# Design review: an antibody Fv against a Colwelliaceae DUF3081 protein

The site on this DUF3081 domain-containing protein from Colwelliaceae mixes aromatic rings with acidic side chains along a strand and its neighbouring loops and helix. A binder has to cover the nonpolar surface while giving partners to any polar groups it takes away from water.

Target sequence: MSTINISHYLYVFNHLLDKGVNREGKRHCGELSVWHDMDGYTCYIGYKDLTMSLYFHNRFAYDYQDESTLKAFMLLIDNTFKKLSVR

Starting Fv: VH: QVQLVQSGGGLVQPGGSLRVSCAASGFSIFRYMMDWVRQAPGKGFEWVGRSKNKSSTWTTEYAASVRGRFTISRHTSEDLLYLELNTVKTEDTAVYFCARNRKYRQNDDGVLELYKIWGQGTMVTVSS VL: DIQMTQSPSSVSASVGDRVIITCRASQGIRSAVAWYQQKPGRAPRLLIYDASTLQSGVPSRFSGRGSGTEFTLTINSLQPEDFATYYCQQSTGGQITFGGGTKVEIK

The predicted pose of the binder on its target:
């Protein structure tokens, strides 16, 4: 199982929270959506039927259906991060 | 409005055969791993088997207790799931549930499989 | 196979009581446990997964704890709708096994 770089995920999360289109209490950009709990302690990234949770201390979890969806999500985040971090 | 609606079941003699059906409503089973789980009267649950999704090439898996006797299949439309019980024994008497499998993974690579959506259950009684 | 041993098998309780149900795994399963509620004649309902994570729509009086081999489900201030049978479940190694159940009955 590959270890992810959680700082890339948080970077994408914060960008989408700032720039995404507000729909149904979530911020949307393309197939990604982001939201957080009332306290802001847990951040969520949604992709199709997958939800990623980002917790304190670099902990995270996925709630999903299919391994192919998880792989596609990870690739999409990585590509989005690369786009956003280009000077 | 996502639901699983079951049909079939009933009384069958030892050695006989029976089919239980599970119909998806509000979603297509095409993309989902679908499981069968049974509950003998007054007892807990036993996993029976599963039909894997498209990304796993539609393969099936069975508990050792039923392997070779039970068959899980999907309808060509992939919104119907079947459990065929063959060469049944009295210990196969149970309520049979279909359920949509769901995965949860945490950063330590543990994968939990769990069931958020269940059919209503179908009673199968094996008795002479 | 990983066996899940659940205790007690039944408990008599009154509305407002605190109920604690224990599940023990025969091997370490980290936090990979789920809890279900089942009422007579009904399908189970997922309550808690990953030991302590509350499923959406489940009242906060339900909580879960544990890791490794010992896990608990707690119902704080039991309500009339909580009289049911509760099951733990694990799926480590691709194998799915359930506890034997704990029936919570009205006293």
């Amino acid at each position: 199982m590959s270890t992810i770089n959680i700082s890339h995920y948080l970077y994408v999360f914060n960008h989408l929270l700032d720039k995404g289109v507000n729909r149904e209490g979530k911020r949307h950009c393309g197939e990604l959506s982001v939201w957080h709990d009332m306290d802001g302690y847990t951040c969520y990234i949604g992709y199709k039927d997958l939800t990623m949770s980002l917790y304190f201390h670099n902990r995270f979890a996925y709630d999903y259906q299919d391994e192919s969806t998880l792989k596609a999500f990870m690739l999409l985040i990585d590509n989005t991060f690369k786009k956003l971090s280009v000077r | 409005q996502v639901q699983l609606v079951q049909s079939g079941g009933g009384l069958v003699q030892p050695g006989g055969s029976l089919r239980v059906s599970c119909a998806a409503s509000g979603f297509s089973i095409f993309r989902y791993m679908m499981d069968w789980v049974r509950q003998a009267p007054g007892k807990g649950f036993e996993w029976v088997g599963r039909s894997k999704n498209k990304s796993s090439t539609w393969t099936t898996e069975y508990a050792a207790s039923v392997r070779g006797r039970f068959t899980i299949s999907r309808h060509t439309s992939e919104d119907l799931l079947y459990l065929e019980l063959n060469t049944v024994k009295t210990e196969d008497t149970a309520v049979y549930f279909c359920a949509r499998n769901r995965k949860y993974r945490q950063n330590d690579d543990g994968v939990l499989e769990l069931y958020k959506i269940w059919g209503q259950g179908t009673m199968v009684t094996v008795s002479s | 196979d990983i066996q899940m041993t659940q205790s007690p098998s039944s408990v008599s309780a009154s509305v407002g009581d605190r109920v604690i149900i224990t599940c023990r795994a025969s091997q370490g399963i980290r936090s990979a446990v789920a809890w279900y509620q089942q009422k007579p004649g009904r399908a189970p309902r997922l309550l808690i997964y990953d030991a302590s994570t509350l499923q959406s729509g489940v009242p906060s009086r339900f909580s879960g704890r544990g890791s490794g081999t010992e896990f608990t489900l707690t119902i704080n201030s039991l309500q009339p709708e909580d009289f049911a049978t509760y099951y733990c479940q694990q799926s480590t190694g691709g194998q799915i096994t359930f506890g034997g159940g704990t029936k919570v009955e009205i006293k």

All structures were modelled, and every verdict on binding is a prediction from them, not a measurement. H: and L: mark the binder's heavy and light chains, each numbered sequentially; unprefixed residues are the target's. Each candidate was made from and compared with the best design so far, called the parent.

## Around Asp63 and along CDR-H3

The first candidate changed H:arginine 102 to lysine and H:asparagine 107 to tyrosine. Taken together, these were predicted to disfavour binding strongly. In the parent, H:Arg102 formed a salt bridge with Asp63 and hydrogen bonds to the target backbone, while H:Asn107 paired backbones with Phe60. The candidate could not be placed reliably, and neither substitution could be singled out.

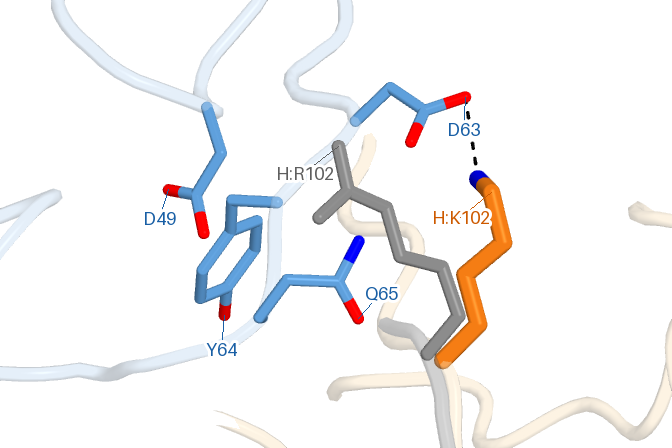
H:arginine 102 to lysine, with the old side chain gray, the new one orange, and target Asp49, Asp63, Tyr64 and Gln65 blue. Dashes in these pictures mark polar contacts in a single prediction; the text goes by what most predictions agree on, which may be fewer bonds.

The modelled interface after L:tyrosine 49 to tryptophan was far less stable. This framework tyrosine only grazed Asp63, yet its replacement left the binding mode uncertain. The larger ring may have crowded its neighbours, but the contacts did not show why.

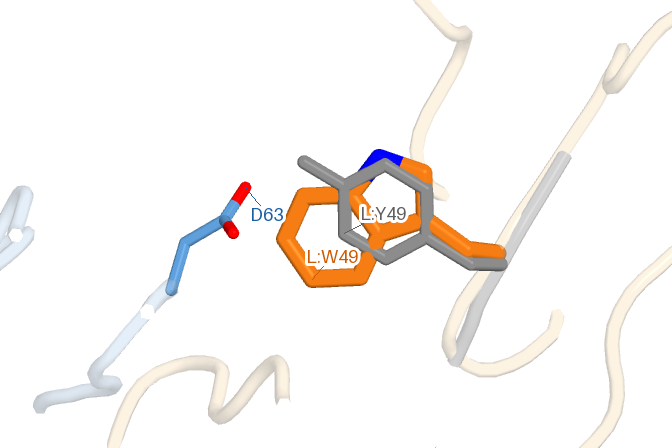
L:tyrosine 49 to tryptophan, overlaid on the parent's pose beside Asp63.

With H:aspartate 109 changed to glutamate, interaction was expected to be essentially unaffected. Neither acid held a lasting contact with the target, and the parent was kept.

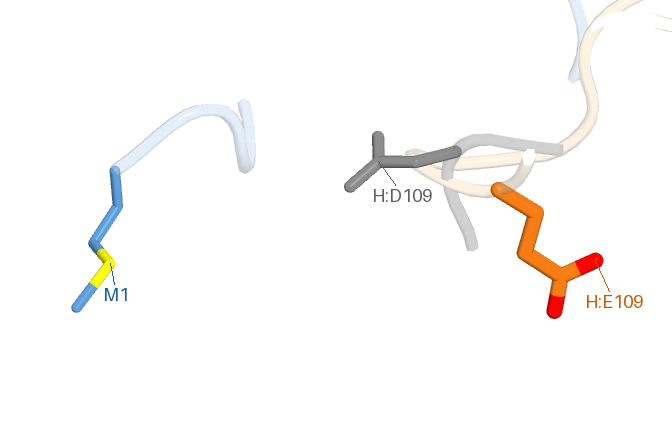
H:aspartate 109 to glutamate, shown with Met1.

As a pair, H:tyrosine 104 to phenylalanine and L:tyrosine 49 to lysine were predicted to disfavour binding heavily. H:Tyr104 had rested against Ala61 and Asp63, and no dependable complex emerged. The lost hydroxyl and the new light-chain charge could not be judged separately.

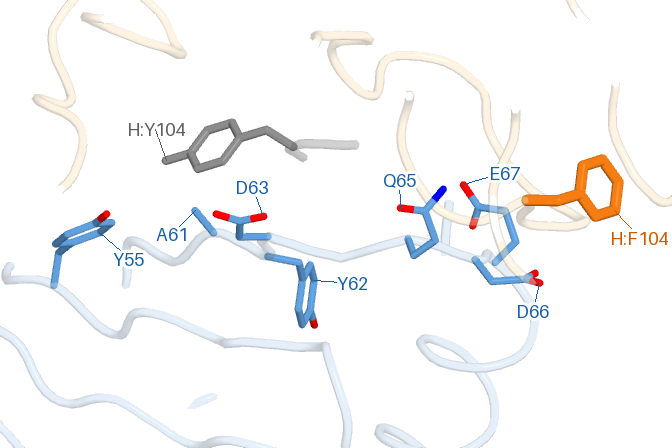
H:tyrosine 104 to phenylalanine, overlaid on the parent's pose near Tyr55, Ala61, Tyr62 and Asp63.

## The N-terminal patch and Asp66

The computed interface after H:aspartate 108 to tyrosine was more stable. The aspartate had found no regular partner, whereas the tyrosine lay against Met1, Thr3 and Phe60 and hydrogen-bonded to the Ile4 backbone. A broad ring with a polar tip plausibly suited this mix of nonpolar surface and accessible backbone. This candidate became the parent.

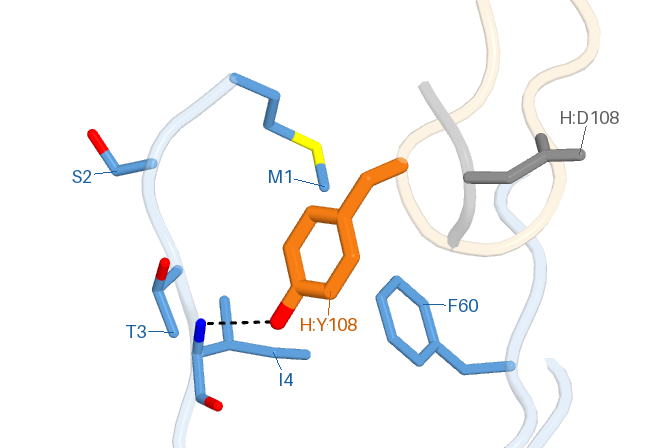
H:aspartate 108 to tyrosine among Met1, Ser2, Thr3, Ile4 and Phe60.

With H:tyrosine 108 changed to valine, interaction was expected to be strongly disfavoured. Valine only brushed Met1, Ser2, Thr3 and Phe60, and the bond to Ile4 disappeared. It was probably too short to cover the patch.

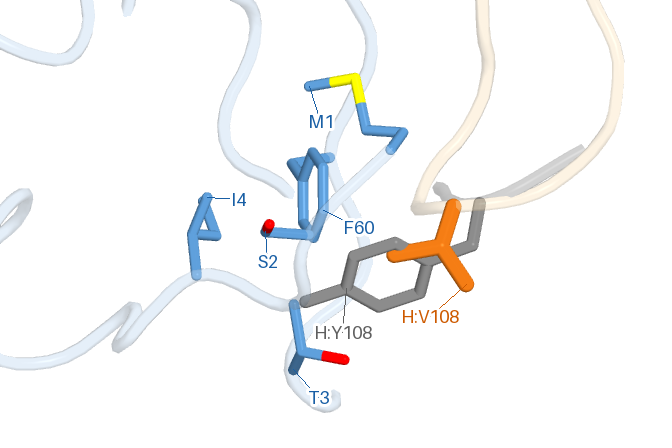
H:tyrosine 108 to valine beside Met1 through Ile4 and Phe60.

Taken on its own, H:serine 55 to asparagine was predicted to disfavour binding sharply. This CDR-H2 serine had hydrogen-bonded to Asp66, and the candidate had no trustworthy placement. Asparagine can also donate hydrogen bonds, so size or geometry may have been the obstacle.

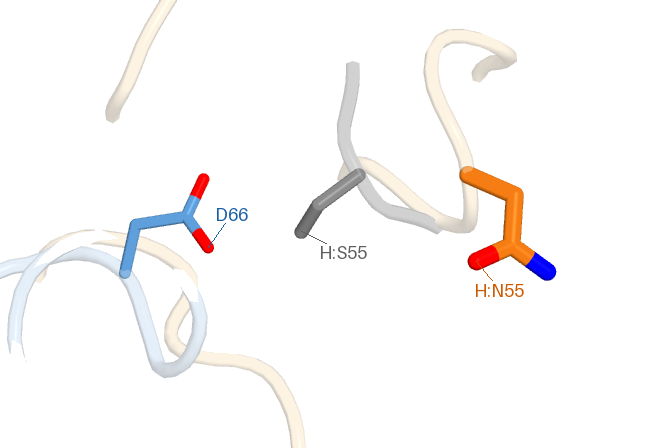
H:serine 55 to asparagine, overlaid on the parent's pose at Asp66.

The modelled interface after H:tyrosine 108 to leucine was less stable. Leucine sat against Ser2, Thr3 and Phe60 but lost the Ile4 bond, and both it and H:Arg105 now lacked packing with Met1. Its greater reach may explain why it cost less than valine. The parent kept H:Tyr108.

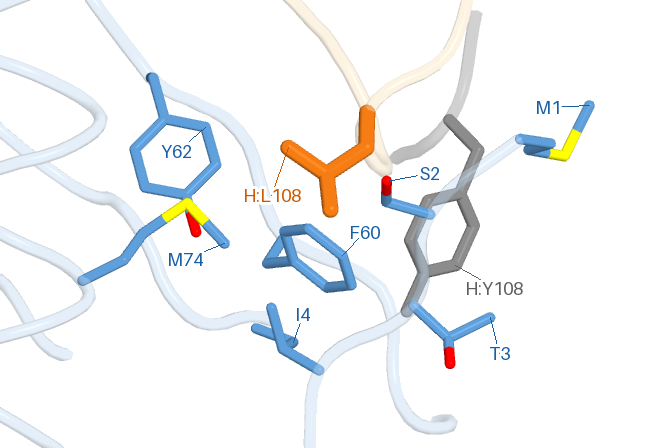
H:tyrosine 108 to leucine, with Met1 through Ile4, Phe60, Tyr62 and Met74.

## The Phe60 to Tyr64 strand and its flanks

With H:tyrosine 104 changed to asparagine, interaction was expected to be greatly disfavoured. The ring had covered Ala61, and without it no convincing complex formed. A small polar amide was probably a poor cover for alanine's methyl group.

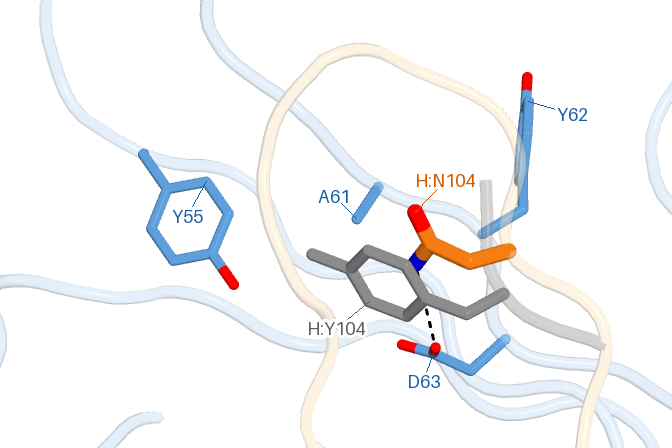
H:tyrosine 104 to asparagine near Tyr55, Ala61, Tyr62 and Asp63.

By itself, H:arginine 105 to alanine was predicted to disfavour binding. Backbone pairing with Tyr62 survived, but the Glu67 salt bridge, the hydrogen bond to Tyr64 and the packing against Met1 and Tyr62 were gone. The arginine seemed to contribute through both its long stem and its charged tip.

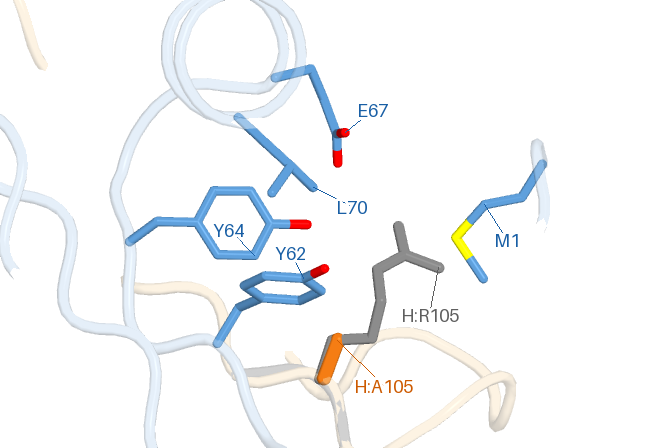
H:arginine 105 to alanine, with Met1, Tyr62, Tyr64, Glu67 and Leu70.

After H:asparagine 53 to serine and H:lysine 103 to phenylalanine, the computed interface was more stable. H:Ser53 preserved the hydrogen bond to Asp66. H:Phe103 kept the backbone pairing with Tyr64 and extended its packing from Tyr64 and Gln65 to Asp66. Meanwhile H:Arg102 gave up its bonds to the Asp49 and Asp63 backbones and its packing against Tyr64. A broader ring, a more compact donor or both may have outweighed those losses. Both substitutions entered the parent.

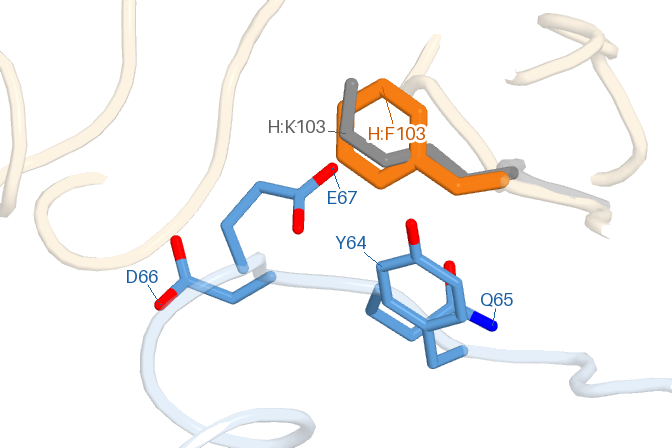
H:lysine 103 to phenylalanine beside Tyr64, Gln65, Asp66 and Glu67.

With H:asparagine 107 changed to glycine, interaction was expected to be about the same. Packing against Arg59 and Phe60 vanished, as did the side chain's hydrogen bond, but backbone pairing with Phe60 persisted. The main chain apparently did the useful work here. The parent was unchanged.

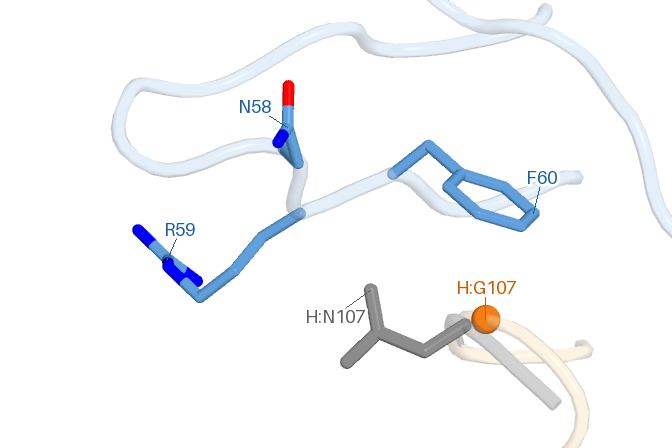
H:asparagine 107 to glycine, with Asn58, Arg59 and Phe60.

Taken alone, H:tyrosine 104 to glutamate was predicted to disfavour binding severely. As with asparagine, the ring over Ala61 was removed and the complex could not be placed with confidence. A negative charge near this acidic site may have added to the cost.

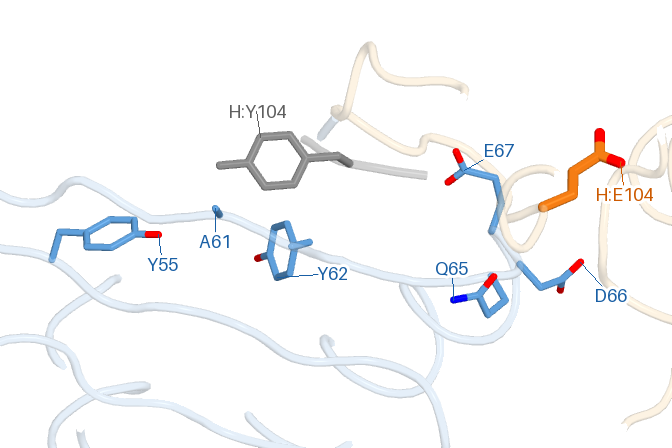
H:tyrosine 104 to glutamate, overlaid on the parent's pose near Tyr55, Ala61 and Tyr62.

The modelled interface after H:glutamine 106 to asparagine was much less stable. Both amides only skimmed the strand, so local contacts explained little. Elsewhere, H:Tyr108 lost its Thr3 packing and Ile4 bond and H:Phe103 left Asp66, although H:Arg102 regained its earlier contacts. The shorter side chain may have shifted the whole loop.

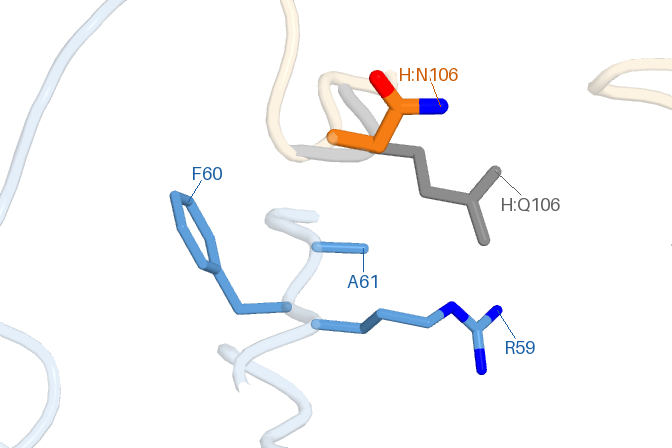
H:glutamine 106 to asparagine beside Arg59, Phe60 and Ala61.

With H:arginine 105 changed to glycine, interaction was expected to be strongly disfavoured. The position retained only its backbone bond with Tyr62, while H:Tyr108 came away from Met1 and Thr3. New contacts from H:Ser56 and H:Phe103 to Glu67 did not compensate. Added flexibility may explain why glycine cost more than alanine.

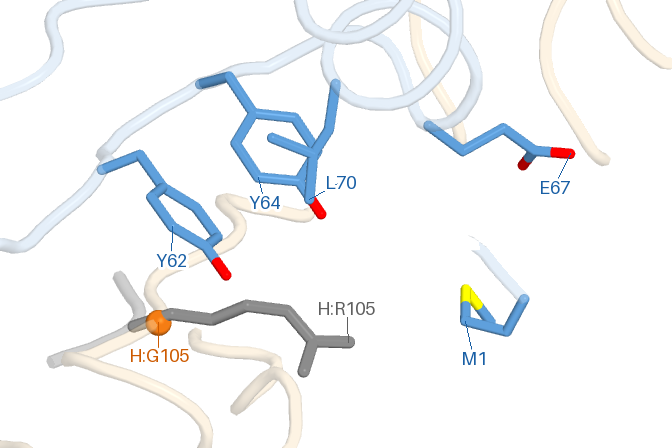
H:arginine 105 to glycine among Met1, Tyr62, Tyr64, Glu67 and Leu70.

Together, H:tyrosine 104 to phenylalanine and H:tyrosine 108 to phenylalanine were predicted to disfavour binding heavily. Both rings still packed, H:Phe104 against Ala61 and Asp63, and H:Phe108 against Thr3, Ile4 and Phe60. However, the hydrogen bond to Ile4 was lost, along with H:Phe103's contact with Asp66. At least one hydroxyl seemed to matter, though this pair could not show which.

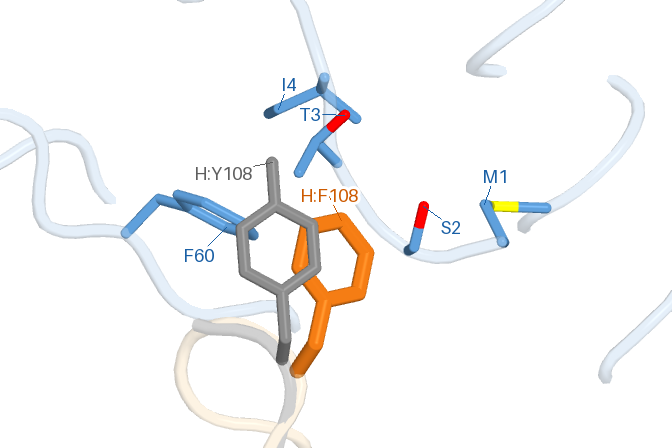
H:tyrosine 108 to phenylalanine, with Met1 through Ile4 and Phe60.

## Around Asp49, Asp66 and Glu67

The computed interface after H:arginine 31 to aspartate was more stable. This CDR-H1 position stayed peripheral, with arginine grazing Asp66 and aspartate grazing Gln65 and Asp66. H:Phe103 lost its packing against Gln65, but H:Arg102 gained a salt bridge with Asp49 and recovered its bonds to the Asp49 and Asp63 backbones. Simple charge matching would not favour an acid here, so the benefit was probably indirect. This candidate became the parent.

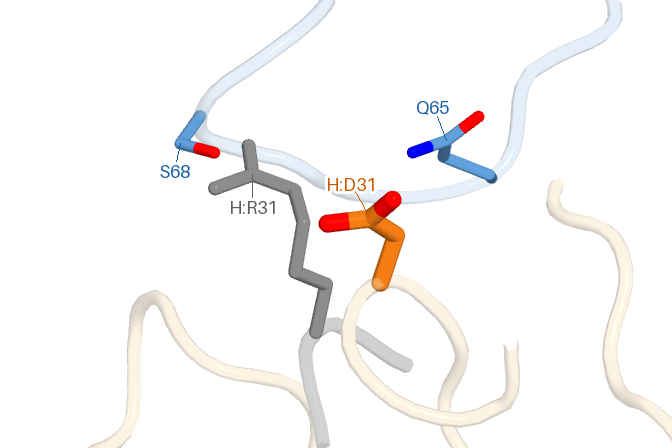
H:arginine 31 to aspartate, shown with Gln65 and Ser68.

With H:arginine 105 changed to valine, interaction was expected to be greatly disfavoured. Valine kept the Tyr62 backbone pairing and lay against Met1 and Tyr64, but lost the Glu67 salt bridge and the Tyr64 hydrogen bond, suggesting that packing alone was insufficient. H:Phe103 also lost its packing against Glu67, and H:Asn107 against Phe60, so the branched side chain may have disturbed the loop more than alanine did.

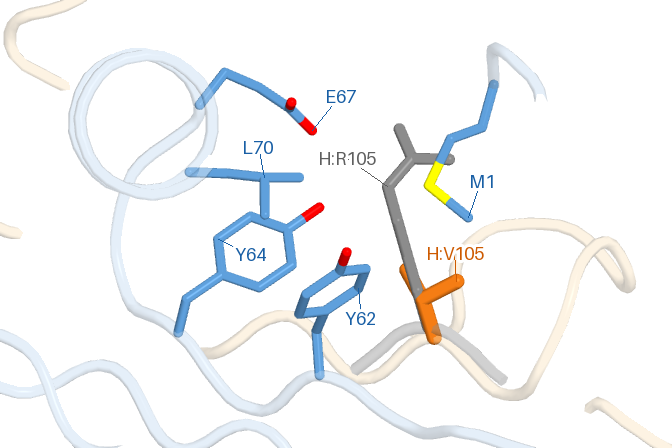
H:arginine 105 to valine, with Met1, Tyr62, Tyr64, Glu67 and Leu70.

## The whole interface

The best design carried H:Asp31, H:Ser53, H:Phe103 and H:Tyr108, and was predicted to bind far better than the start, with a confidently modelled interface.

Final Fv: VH: QVQLVQSGGGLVQPGGSLRVSCAASGFSIFDYMMDWVRQAPGKGFEWVGRSKSKSSTWTTEYAASVRGRFTISRHTSEDLLYLELNTVKTEDTAVYFCARNRFYRQNYDGVLELYKIWGQGTMVTVSS VL: DIQMTQSPSSVSASVGDRVIITCRASQGIRSAVAWYQQKPGRAPRLLIYDASTLQSGVPSRFSGRGSGTEFTLTINSLQPEDFATYYCQQSTGGQITFGGGTKVEIK

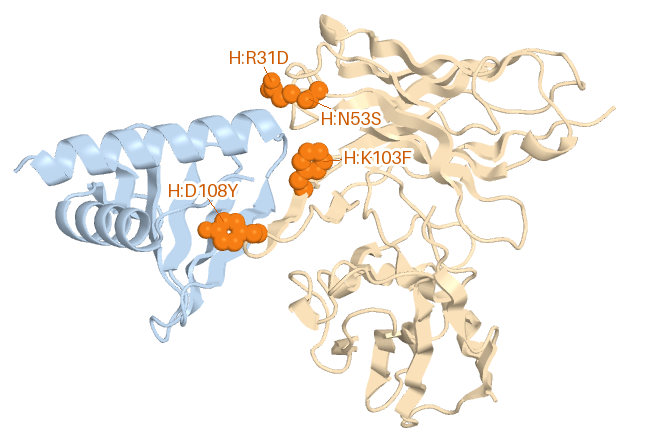
The final complex, with the target pale blue, the binder pale orange and side chains that differ from the start as orange spheres.

The predictions favoured a CDR-H3 that paired its backbone with Tyr64, Tyr62 and Phe60 through H:103, H:105 and H:107. Around that pairing, they favoured tyrosine at H:104 over Ala61, and tyrosine at H:108 to cover the N-terminal patch and bond to Ile4. The target's acids were met by H:Arg102 at Asp49 and Asp63, H:Lys116 at Asp63, H:Arg105 at Glu67, and small donors at H:53 and H:55 for Asp66. H:Ser53 and H:Phe103 were supported only as a pair. Positive charge was not preferred everywhere, since aspartate outperformed arginine at the peripheral H:31.

The predictions argued against replacing H:Arg105 with small or nonpolar residues, putting aliphatic side chains at H:108 or non-aromatic polar ones at H:104, and removing the hydroxyls of both tyrosines. Even modest substitutions at H:Ser55, H:Gln106 and L:Tyr49 were costly, while glycine at H:107 and glutamate at H:109 were tolerated without gain.